# Designing an antibody Fv against a SnoaL-like domain

How does a binder cover exposed aromatic and aliphatic side chains while also satisfying the charges and amides around them? That is the problem posed by this largely helical site on a SnoaL-like domain-containing protein from a Syntrophomonadaceae bacterium.

Target sequence: MGNEKRENLIIKLAMNFDNDLESKNLEKLPAYFSDDCQIELLGRTLKGREGIGEWLAWLFDNYDELRFVIINVIVKGNILFEEYAFSAVTSDGTKIQSRQAEVIEFDQCNKIRNLRLYFDRIDFAGNLLQHSVSKQEAATIK

Starting Fv: VH: EVQLQQSGAELVKPGASVKLSCTASGFFFEMGSYHWVKQRPEKGLEWIGRISPMPGQTKYDPKFQDKATITADTSSNTAYLQLSSLTSEDTAVYYCAGREFSSFSYWGQGTTLTVSS VL: DIQMTQSPASLSASVGETVTITCRASGNLGDFAAWYQQKQGKSPQLLVYNVYRLADGVPSRFSGSGSGTQYSLKINSLQPEDFGSYYCQHTFITPNTFGGGTKLEIK

The predicted pose of the binder on its target:
Amino acid sequence: MGNEKRENLIIKLAMNFDNDLESKNLEKLPAYFSDDCQIELLGRTLKGREGIGEWLAWLFDNYDELRFVIINVIVKGNILFEEYAFSAVTSDGTKIQSRQAEVIEFDQCNKIRNLRLYFDRIDFAGNLLQHSVSKQEAATIK
Amino acid sequence: EVQLQQSGAELVKPGASVKLSCTASGFFFEMGSYHWVKQRPEKGLEWIGRISPMPGQTKYDPKFQDKATITADTSSNTAYLQLSSLTSEDTAVYYCAGREFSSFSYWGQGTTLTVSS
Amino acid sequence: DIQMTQSPASLSASVGETVTITCRASGNLGDFAAWYQQKQGKSPQLLVYNVYRLADGVPSRFSGSGSGTQYSLKINSLQPEDFGSYYCQHTFITPNTFGGGTKLEIK
């Protein structure tokens, strides 16, 4: 019961975190993370306050709209696995859609200590790929 | 460590266009961005705009919106700044900078543009 | 868009003195303020990011502080190599505008 109660709290925390991302709530977002947190994506590790800041700047300065639609959630102990559909719209109207998975490890204070994101880079290749490689060539690489 | 190498000095006539380049050596994180900064003689730094390679979006300071066009070629790790309808007010040093970790961590050596009749 | 008002525009000081340069933003920057040093004829170089973090290789006599709309760069015990120009910048949402600069000259 204690473990199941914590697991239900963790699910609620993850949903609140997604909502605060969608609303770009910079007041609340830092408080979700532990001081020694890290975010792992695209073969890189973004550590601590500066890592979170870089990730949020990328999300918020590039997209007018962000949306996370949960597909599956599995929690065991202090670890949450989720699959979701990410969608975003840039200020020039470009639509981004990406099926993603994430793994979140919470610390003893229910702060995010580690966040690992898994997605295909090609999901974000829209306009820029037109400057480097044709869209057809990029699709072939997939 | 990333290094930014900019194209050489330009001497151009009023009314022309010019395209400046900035090539990154080493690995540049996909969520980073290329920024362009203008510095007129004896003046401060003016932010022109930037391109994020992922998702390829540009942003500009409003005063440069009709003057500057920023593009990138990710296969060559190169960003470009095109300036149109040049006037003497465009005479400046133009820097490229790479943004990582909420700061301009990497700076090119600057490209001097002189617009003269 | 956030405007950055930097003061003083110029400053004369002697080696060994402590100086402070300030920057006021027209809106809340949170942790997203940076400081740059530019020596004559050279590119700007990052000194401080996220308000207080020193870039690699920057001596500990430099320190940044501030919150909200008020930010400062302090240089303790000035050295000959510290003379030049200094710029603040806000670094989150674009436009990433710079302060007007401070020219620090030897007295």
């Amino acid at each position: 019961m204690g473990n199941e109660k914590r697991e239900n709290l963790i699910i609620k925390l993850a949903m609140n975190f997604d909502n605060d991302l969608e609303s770009k709530n910079l007041e609340k977002l830092p408080a979700y993370f532990s001081d020694d947190c890290q975010i792992e994506l695209l073969g890189r590790t973004l550590k601590g306050r500066e890592g979170i800041g870089e990730w949020l700047a990328w999300l918020f300065d590039n997209y007018d709209e962000l949306r996370f639609v949960i597909i599956n959630v599995i929690v065991k102990g202090n670890i949450l696995f989720e699959e979701y559909a990410f969608s975003a719209v840039t200020s020039d109207g470009t639509k981004i859609q990406s099926r993603q998975a994430e793994v979140i490890e919470f610390d003893q204070c229910n702060k995010i200590r580690n966040l690992r994101l898994y997605f295909d880079r090609i999901d974000f290749a829209g306009n820029l790929l037109q400057h480097s490689v044709s869209k057809q060539e990029a699709a072939t690489i997939k | 460590e990333v290094q930014l190498q900019q194209s050489g000095a330009e001497l151009v006539k009023p009314g022309a266009s010019v395209k400046l380049s900035c090539t990154a050596s080493g690995f540049f994180f996909e969520m980073g961005s290329y920024h362009w900064v203008k510095q007129r003689p004896e003046k401060g730094l003016e932010w022109i705009g930037r391109i994020s390679p992922m998702p390829g979006q540009t942003k500009y300071d409003p005063k440069f919106q009709d003057k500057a066009t920023i593009t990138a070629d990710t296969s060559s790790n190169t960003a470009y700044l095109q300036l149109s309808s040049l006037t003497s007010e465009d005479t400046a040093v133009y820097y490229c900078a790479g943004r990582e970790f909420s700061s301009f961590s990497y700076w090119g050596q600057g490209t001097t543009l002189t617009v003269s009749s | 868009d956030i405007q950055m008002t930097q003061s003083p525009a110029s400053l004369s000081a002697s080696v060994g003195e402590t100086v402070t340069i300030t920057c006021r933003a027209s809106g809340n920057l949170g942790d997203f303020a940076a400081w740059y040093q530019q020596k004559q004829g050279k590119s700007p170089q990052l000194l401080v990011y996220n308000v207080y973090r020193l870039a690699d290789g920057v001596p500990s006599r430099f320190s940044g502080s501030g919150s909200g709309t008020q930010y400062s760069l302090k240089i303790n015990s000035l050295q000959p190599e510290d003379f030049g120009s200094y710029y603040c910048q806000h670094t989150f949402i674009t436009p990433n505008t710079f302060g007007g600069g401070t020219k620090l000259e030897i007295k």

Every structure and every effect on binding described here comes from computation, not experiment. Binder residues carry H: for the heavy chain or L: for the light, numbered sequentially along each chain rather than by an antibody scheme. Target residues have no prefix. Each variant is built on and compared with the reference, the best design up to that point.

## H:S52N

The H:S52N variant shows greatly reduced predicted binding. In CDR-H2, serine hydrogen-bonds to N62. Asparagine keeps that bond and adds packing, but H:R50 loses its own bond to N62 and H:R99 its salt bridge with E54. The larger amide may crowd a polar network that accommodates a small hydroxyl.

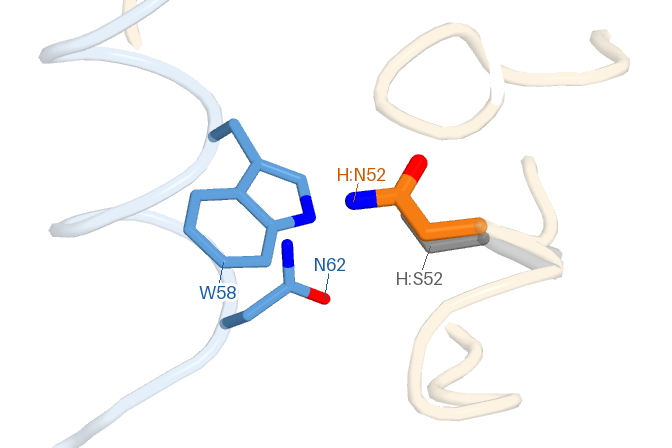
H:S52N near W58 and N62, with the old side chain gray, the new one orange and target residues blue. Only one of the repeated predictions is pictured each time, with dashes for its possible hydrogen bonds; the description keeps to bonds found in a majority of the models.

## H:P55Q and H:S102R

With H:P55Q and H:S102R, the binder is predicted to rank far below the reference. Originally the CDR-H2 proline lies against N62 and Y63, and the backbone of the CDR-H3 serine bonds to E54. The variant cannot be placed reliably on the target, so its contacts offer no explanation, and neither replacement can be singled out.

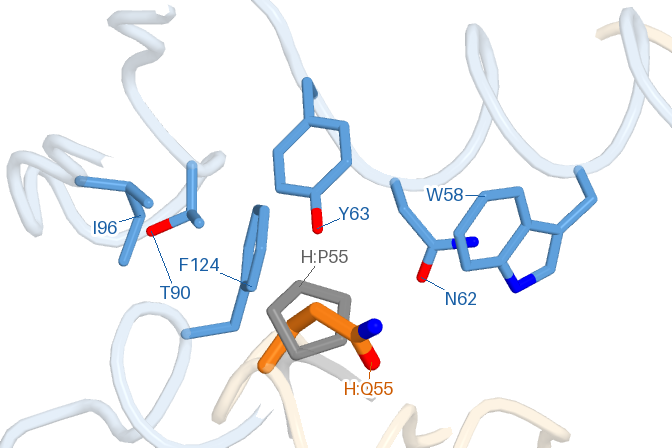
H:P55Q with W58, N62, Y63, T90 and F124.

## L:F92L

L:F92L is expected to make the Fv a looser binder. The CDR-L3 phenylalanine spans L26, L56 and A57, whereas leucine reaches only A57, and neighboring L:I93 loses F60. Leucine is hydrophobic too, but apparently lacks the breadth to cover this patch.

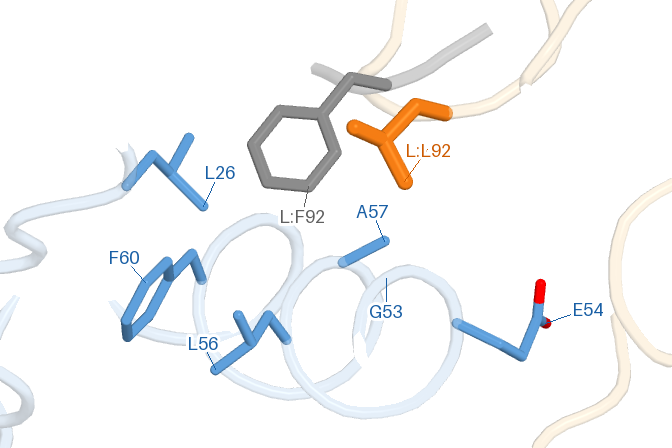
L:F92L with L26, L56, A57 and F60.

## L:F92Y

The L:F92Y variant shows much weaker modelled binding. Tyrosine retains L26 but gives up L56 and A57, and H:M54 loses its backbone bond to W58. The added hydroxyl may be hard to accommodate on a nonpolar surface. Taken with leucine, this suggests that the patch needs both the shape and the nonpolar character of phenylalanine.

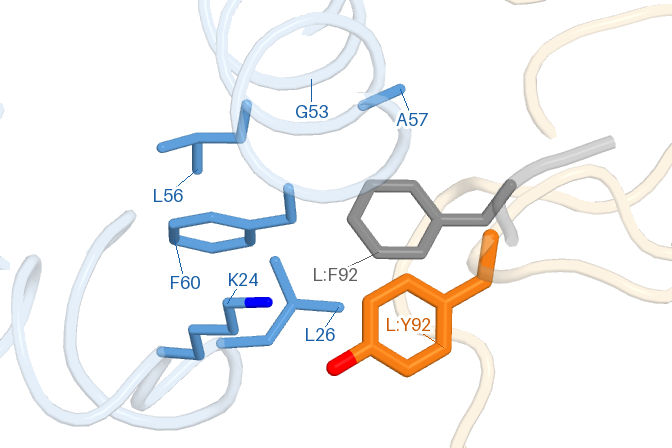
L:F92Y with L26, L56, A57 and F60.

## H:F101G and L:F32Y

With H:F101G and L:F32Y, the binder is predicted to rank alongside the reference. Glycine in CDR-H3 forfeits the ring's packing on L46 and E50 but keeps the backbone bond to E54, although H:R99 and H:S102 lose their links to that glutamate. Tyrosine in CDR-L1 rests on G53, as phenylalanine does. The H:F101 ring may be dispensable, or the replacements may offset each other. Neither is retained.

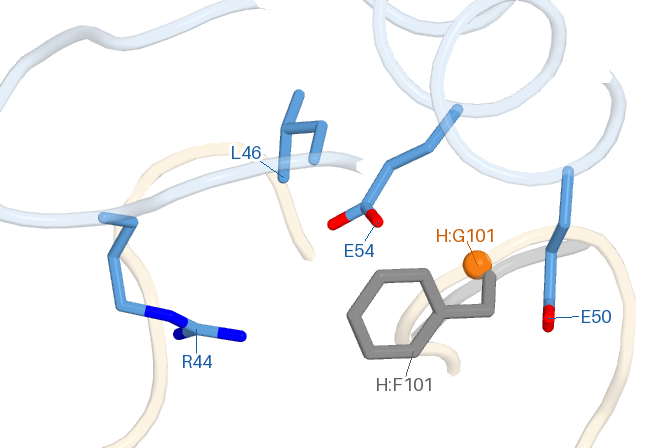
H:F101G with R44, L46, E50 and E54.

## H:E100Y

H:E100Y is expected to loosen binding greatly. This CDR-H3 glutamate only grazes R44 and E54, yet with tyrosine no dependable binding arrangement emerges. Contacts alone do not explain the loss, though removing a negative charge near R44 could contribute.

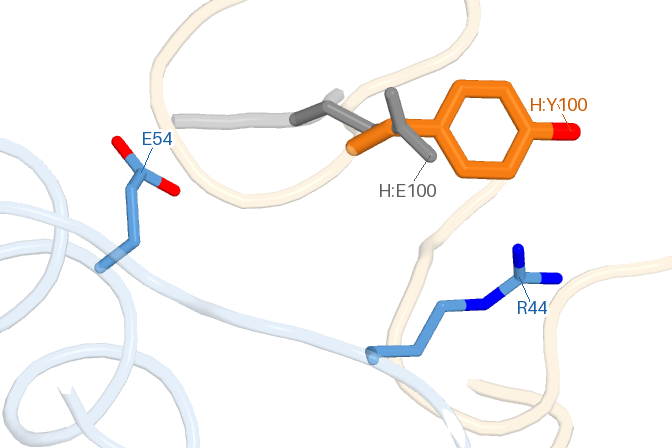
H:E100Y with R44 and E54.

## H:M31L

The H:M31L variant shows reduced predicted binding. Methionine in CDR-H1 reaches L41, W55 and W58. Leucine touches L42 and W58 instead, and H:F29 comes away from L42, R44 and L46. A flexible, unbranched chain probably fits among these hydrophobic residues in a way that a branched one cannot.

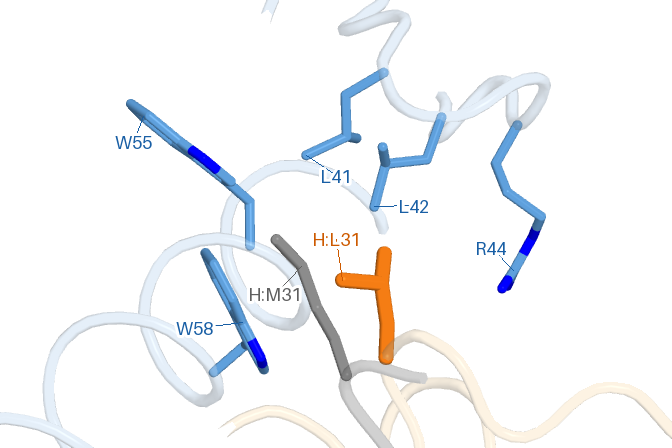
H:M31L with L41, L42, W55 and W58.

## H:Q57R

With H:Q57R, the binder is predicted to rank below the reference. Glutamine in CDR-H2 packs against N62 and T90 and hydrogen-bonds to S91. Arginine preserves the packing but trades the S91 bond for one to the N62 backbone. Its extra length and charge seem poorly suited to this polar edge.

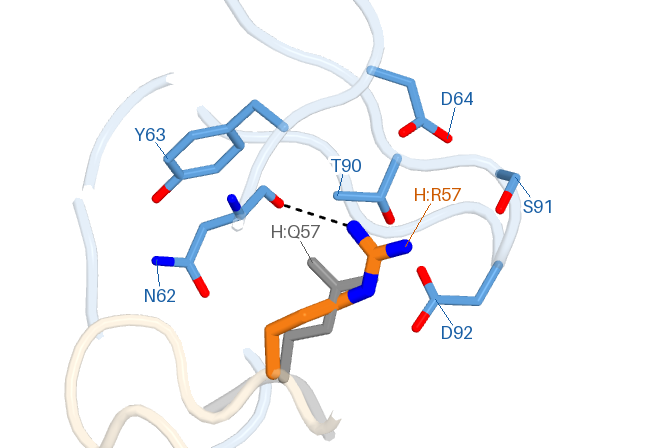
H:Q57R with N62, T90, S91 and D92.

## H:Q57S

H:Q57S is expected to make the Fv a tighter binder. Serine gives up glutamine's packing and its S91 bond, and hydrogen-bonds to N62, which H:R50 releases. Meanwhile H:P55 gains T90, and H:K59 forms a salt bridge with D61. Read beside the arginine result, this suggests that a short side chain lets the surrounding loop settle better. This variant becomes the reference.

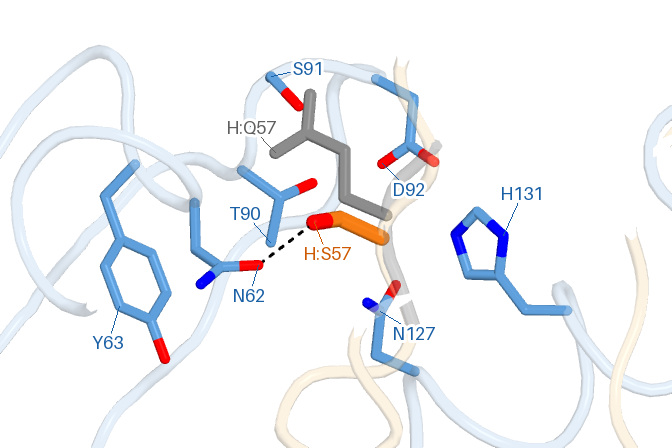
H:Q57S with N62, Y63, T90 and S91.

## L:N96F

The L:N96F variant shows weaker modelled binding. The CDR-L3 asparagine has no persistent contact with the target, and phenylalanine merely brushes D61, while H:F29 loses L46. The ring seems to add bulk without finding a hydrophobic partner.

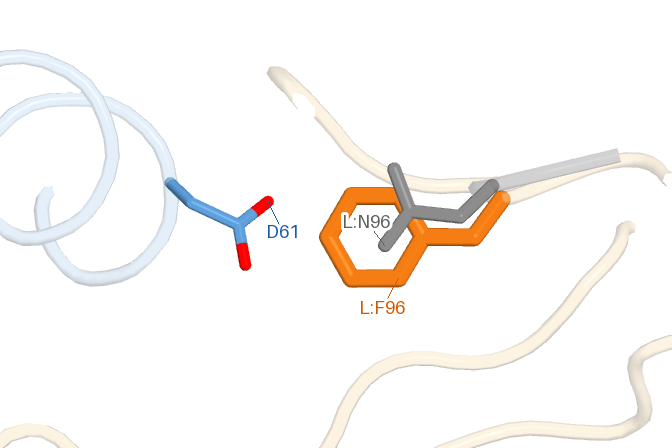
L:N96F with D61.

## H:M54L

With H:M54L, the binder is predicted to rank level with the reference. Both side chains pack against F119 and F124, and the CDR-H2 backbone keeps its bond to W58. Leucine exchanges packing on L42 for packing on W58. This aromatic surface appears to accept either aliphatic shape, and the reference keeps methionine.

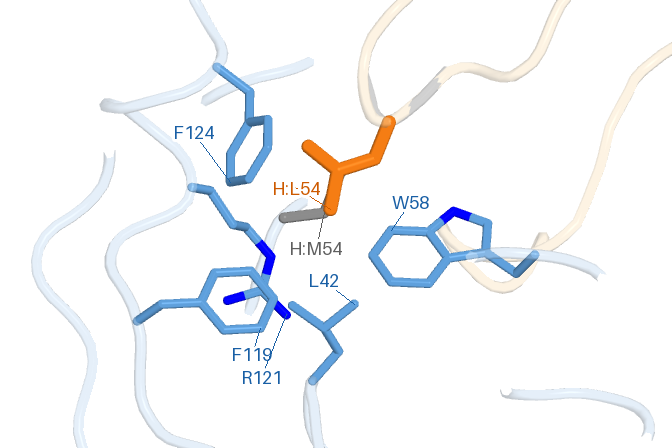
H:M54L with L42, W58, F119 and F124.

## H:P55L

H:P55L is expected to loosen binding. Proline contacts N62, Y63 and T90; leucine drops T90 and adds W58 and F124. However, H:S52 loses its bond to N62 and H:M31 loses W55. Proline's compact, rigid ring may hold the loop in a shape that is worth more than the new hydrophobic contact.

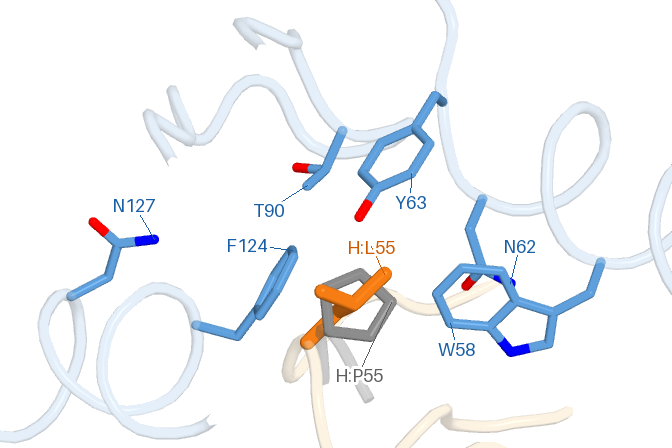
H:P55L with W58, N62, Y63, T90 and F124.

## H:G56R and L:G30Y

The variant carrying H:G56R and L:G30Y shows reduced predicted binding. The CDR-H2 glycine lightly touches D92, L128 and H131, and arginine only skims D92. In CDR-L1, tyrosine reaches L26, where glycine has no stable contact. The Fv shifts on the target, with H:M31 losing W55 and H:M54 losing F119. Either glycine could be supplying clearance or backbone freedom, but the pair does not tell us which.

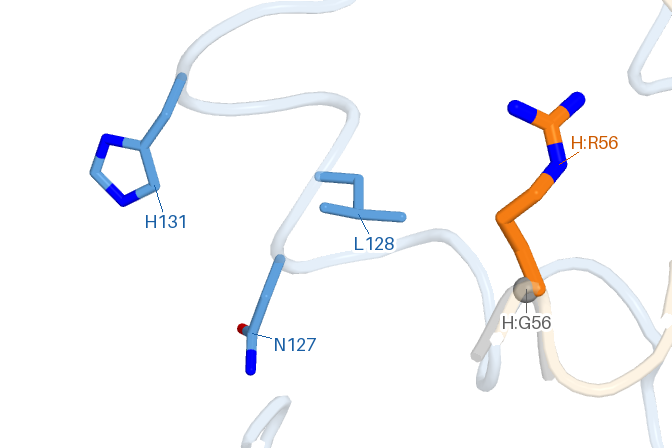
H:G56R with N127, L128 and H131.

## H:P53R and H:M54L

With H:P53R and H:M54L, the binder is predicted to rank above the reference. Arginine, like proline, hardly touches L128. Leucine keeps methionine's contacts with L42, F119, F124 and the W58 backbone bond. In CDR-H1, H:E30 gains packing on L42 and R121, and H:M31 takes over L46 from H:F29.

Because H:M54L alone is neutral, the gain probably depends on H:P53R, by itself or together with leucine. Its direct contacts do not explain this, so a change in loop shape is one possibility. Both replacements join H:Q57S in the new reference.

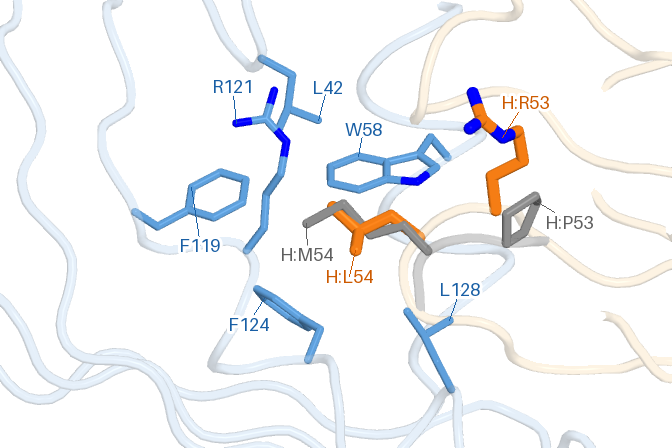
H:P53R and H:M54L with L42, W58, F119, F124 and L128.

## H:E100Q

H:E100Q is expected to make the Fv a looser binder. In the current reference, H:E100 forms a salt bridge with R44, whereas glutamine makes only glancing contact with R44 and E54. Since the size hardly changes, the lost charge is the likely cause, which also fits the tyrosine result.

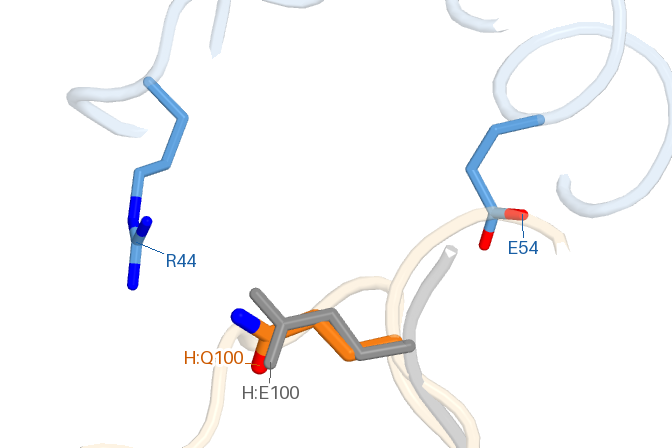
H:E100Q with R44 and E54.

## H:K59P

The H:K59P variant shows weaker modelled binding. The CDR-H2 lysine pairs with D61 and lies against S91. Proline contacts S91 and D92 but cannot form the salt bridge. The Fv also shifts, and H:S52 loses its bond to N62. Both the missing charge and the constrained backbone may contribute.

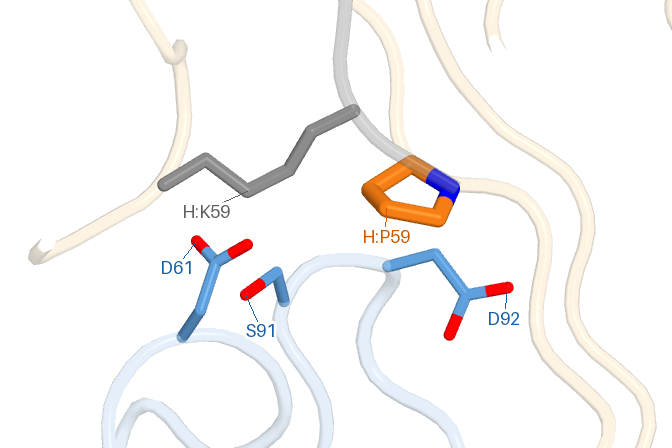
H:K59P with D61, S91 and D92.

## L:F92Y and L:I93Q

With L:F92Y and L:I93Q, the binder is predicted to rank far below the reference. Phenylalanine covers L26, L56 and A57, and isoleucine covers F60 and D61. Neither new residue holds a lasting contact, and L:F32 leaves G53. Added polarity appears to detach this stretch of CDR-L3. L:F92Y is very costly by itself in the starting design, so the share due to L:I93Q is unknown.

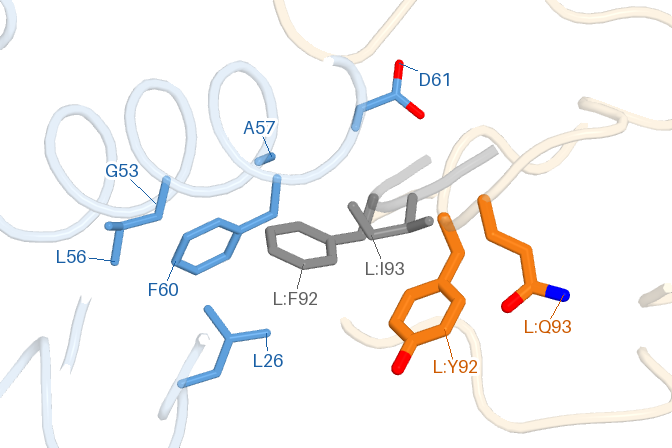
L:F92Y and L:I93Q with L26, L56, A57, F60 and D61.

## The resulting design

The best design carries H:P53R, H:M54L and H:Q57S, all in CDR-H2. It is predicted to bind far better than the starting Fv, with a confidently modelled interface.

Final Fv: VH: EVQLQQSGAELVKPGASVKLSCTASGFFFEMGSYHWVKQRPEKGLEWIGRISRLPGSTKYDPKFQDKATITADTSSNTAYLQLSSLTSEDTAVYYCAGREFSSFSYWGQGTTLTVSS VL: DIQMTQSPASLSASVGETVTITCRASGNLGDFAAWYQQKQGKSPQLLVYNVYRLADGVPSRFSGSGSGTQYSLKINSLQPEDFGSYYCQHTFITPNTFGGGTKLEIK

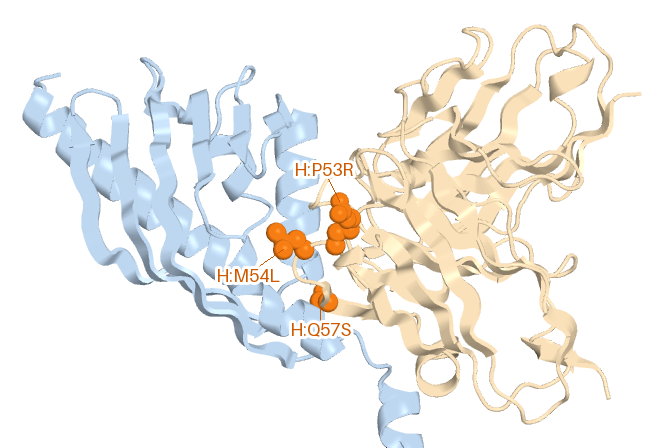
The final complex, with the target pale blue, the binder pale orange and side chains that differ from the start as orange spheres.

## What this target asks of a binder

On the hydrophobic surfaces, the predictions favor specific shapes: phenylalanine at L:92 over L26, L56 and A57, and methionine at H:31 among L41, W55 and W58. Either leucine or methionine suits H:54 against F119 and F124.

Around N62, they favor compact residues, with serine at H:52 and H:57 and proline at H:55. Arginine at H:53 is favored alongside leucine at H:54, although it makes little contact itself.

They also favor complementary charges, with glutamate at H:100 facing R44 and lysine at H:59 facing D61. Salt bridges from H:E30 to R121, H:R50 to D61, H:R99 to E54 and L:R53 to E50 appear in both the starting and final models, though these binder residues are never varied.

The predictions argue against larger residues near N62, a hydroxyl on the L:92 ring, an aromatic ring at L:96 and removing the charge at H:59 or H:100. Judge any new contact by what happens to the rest of the interface.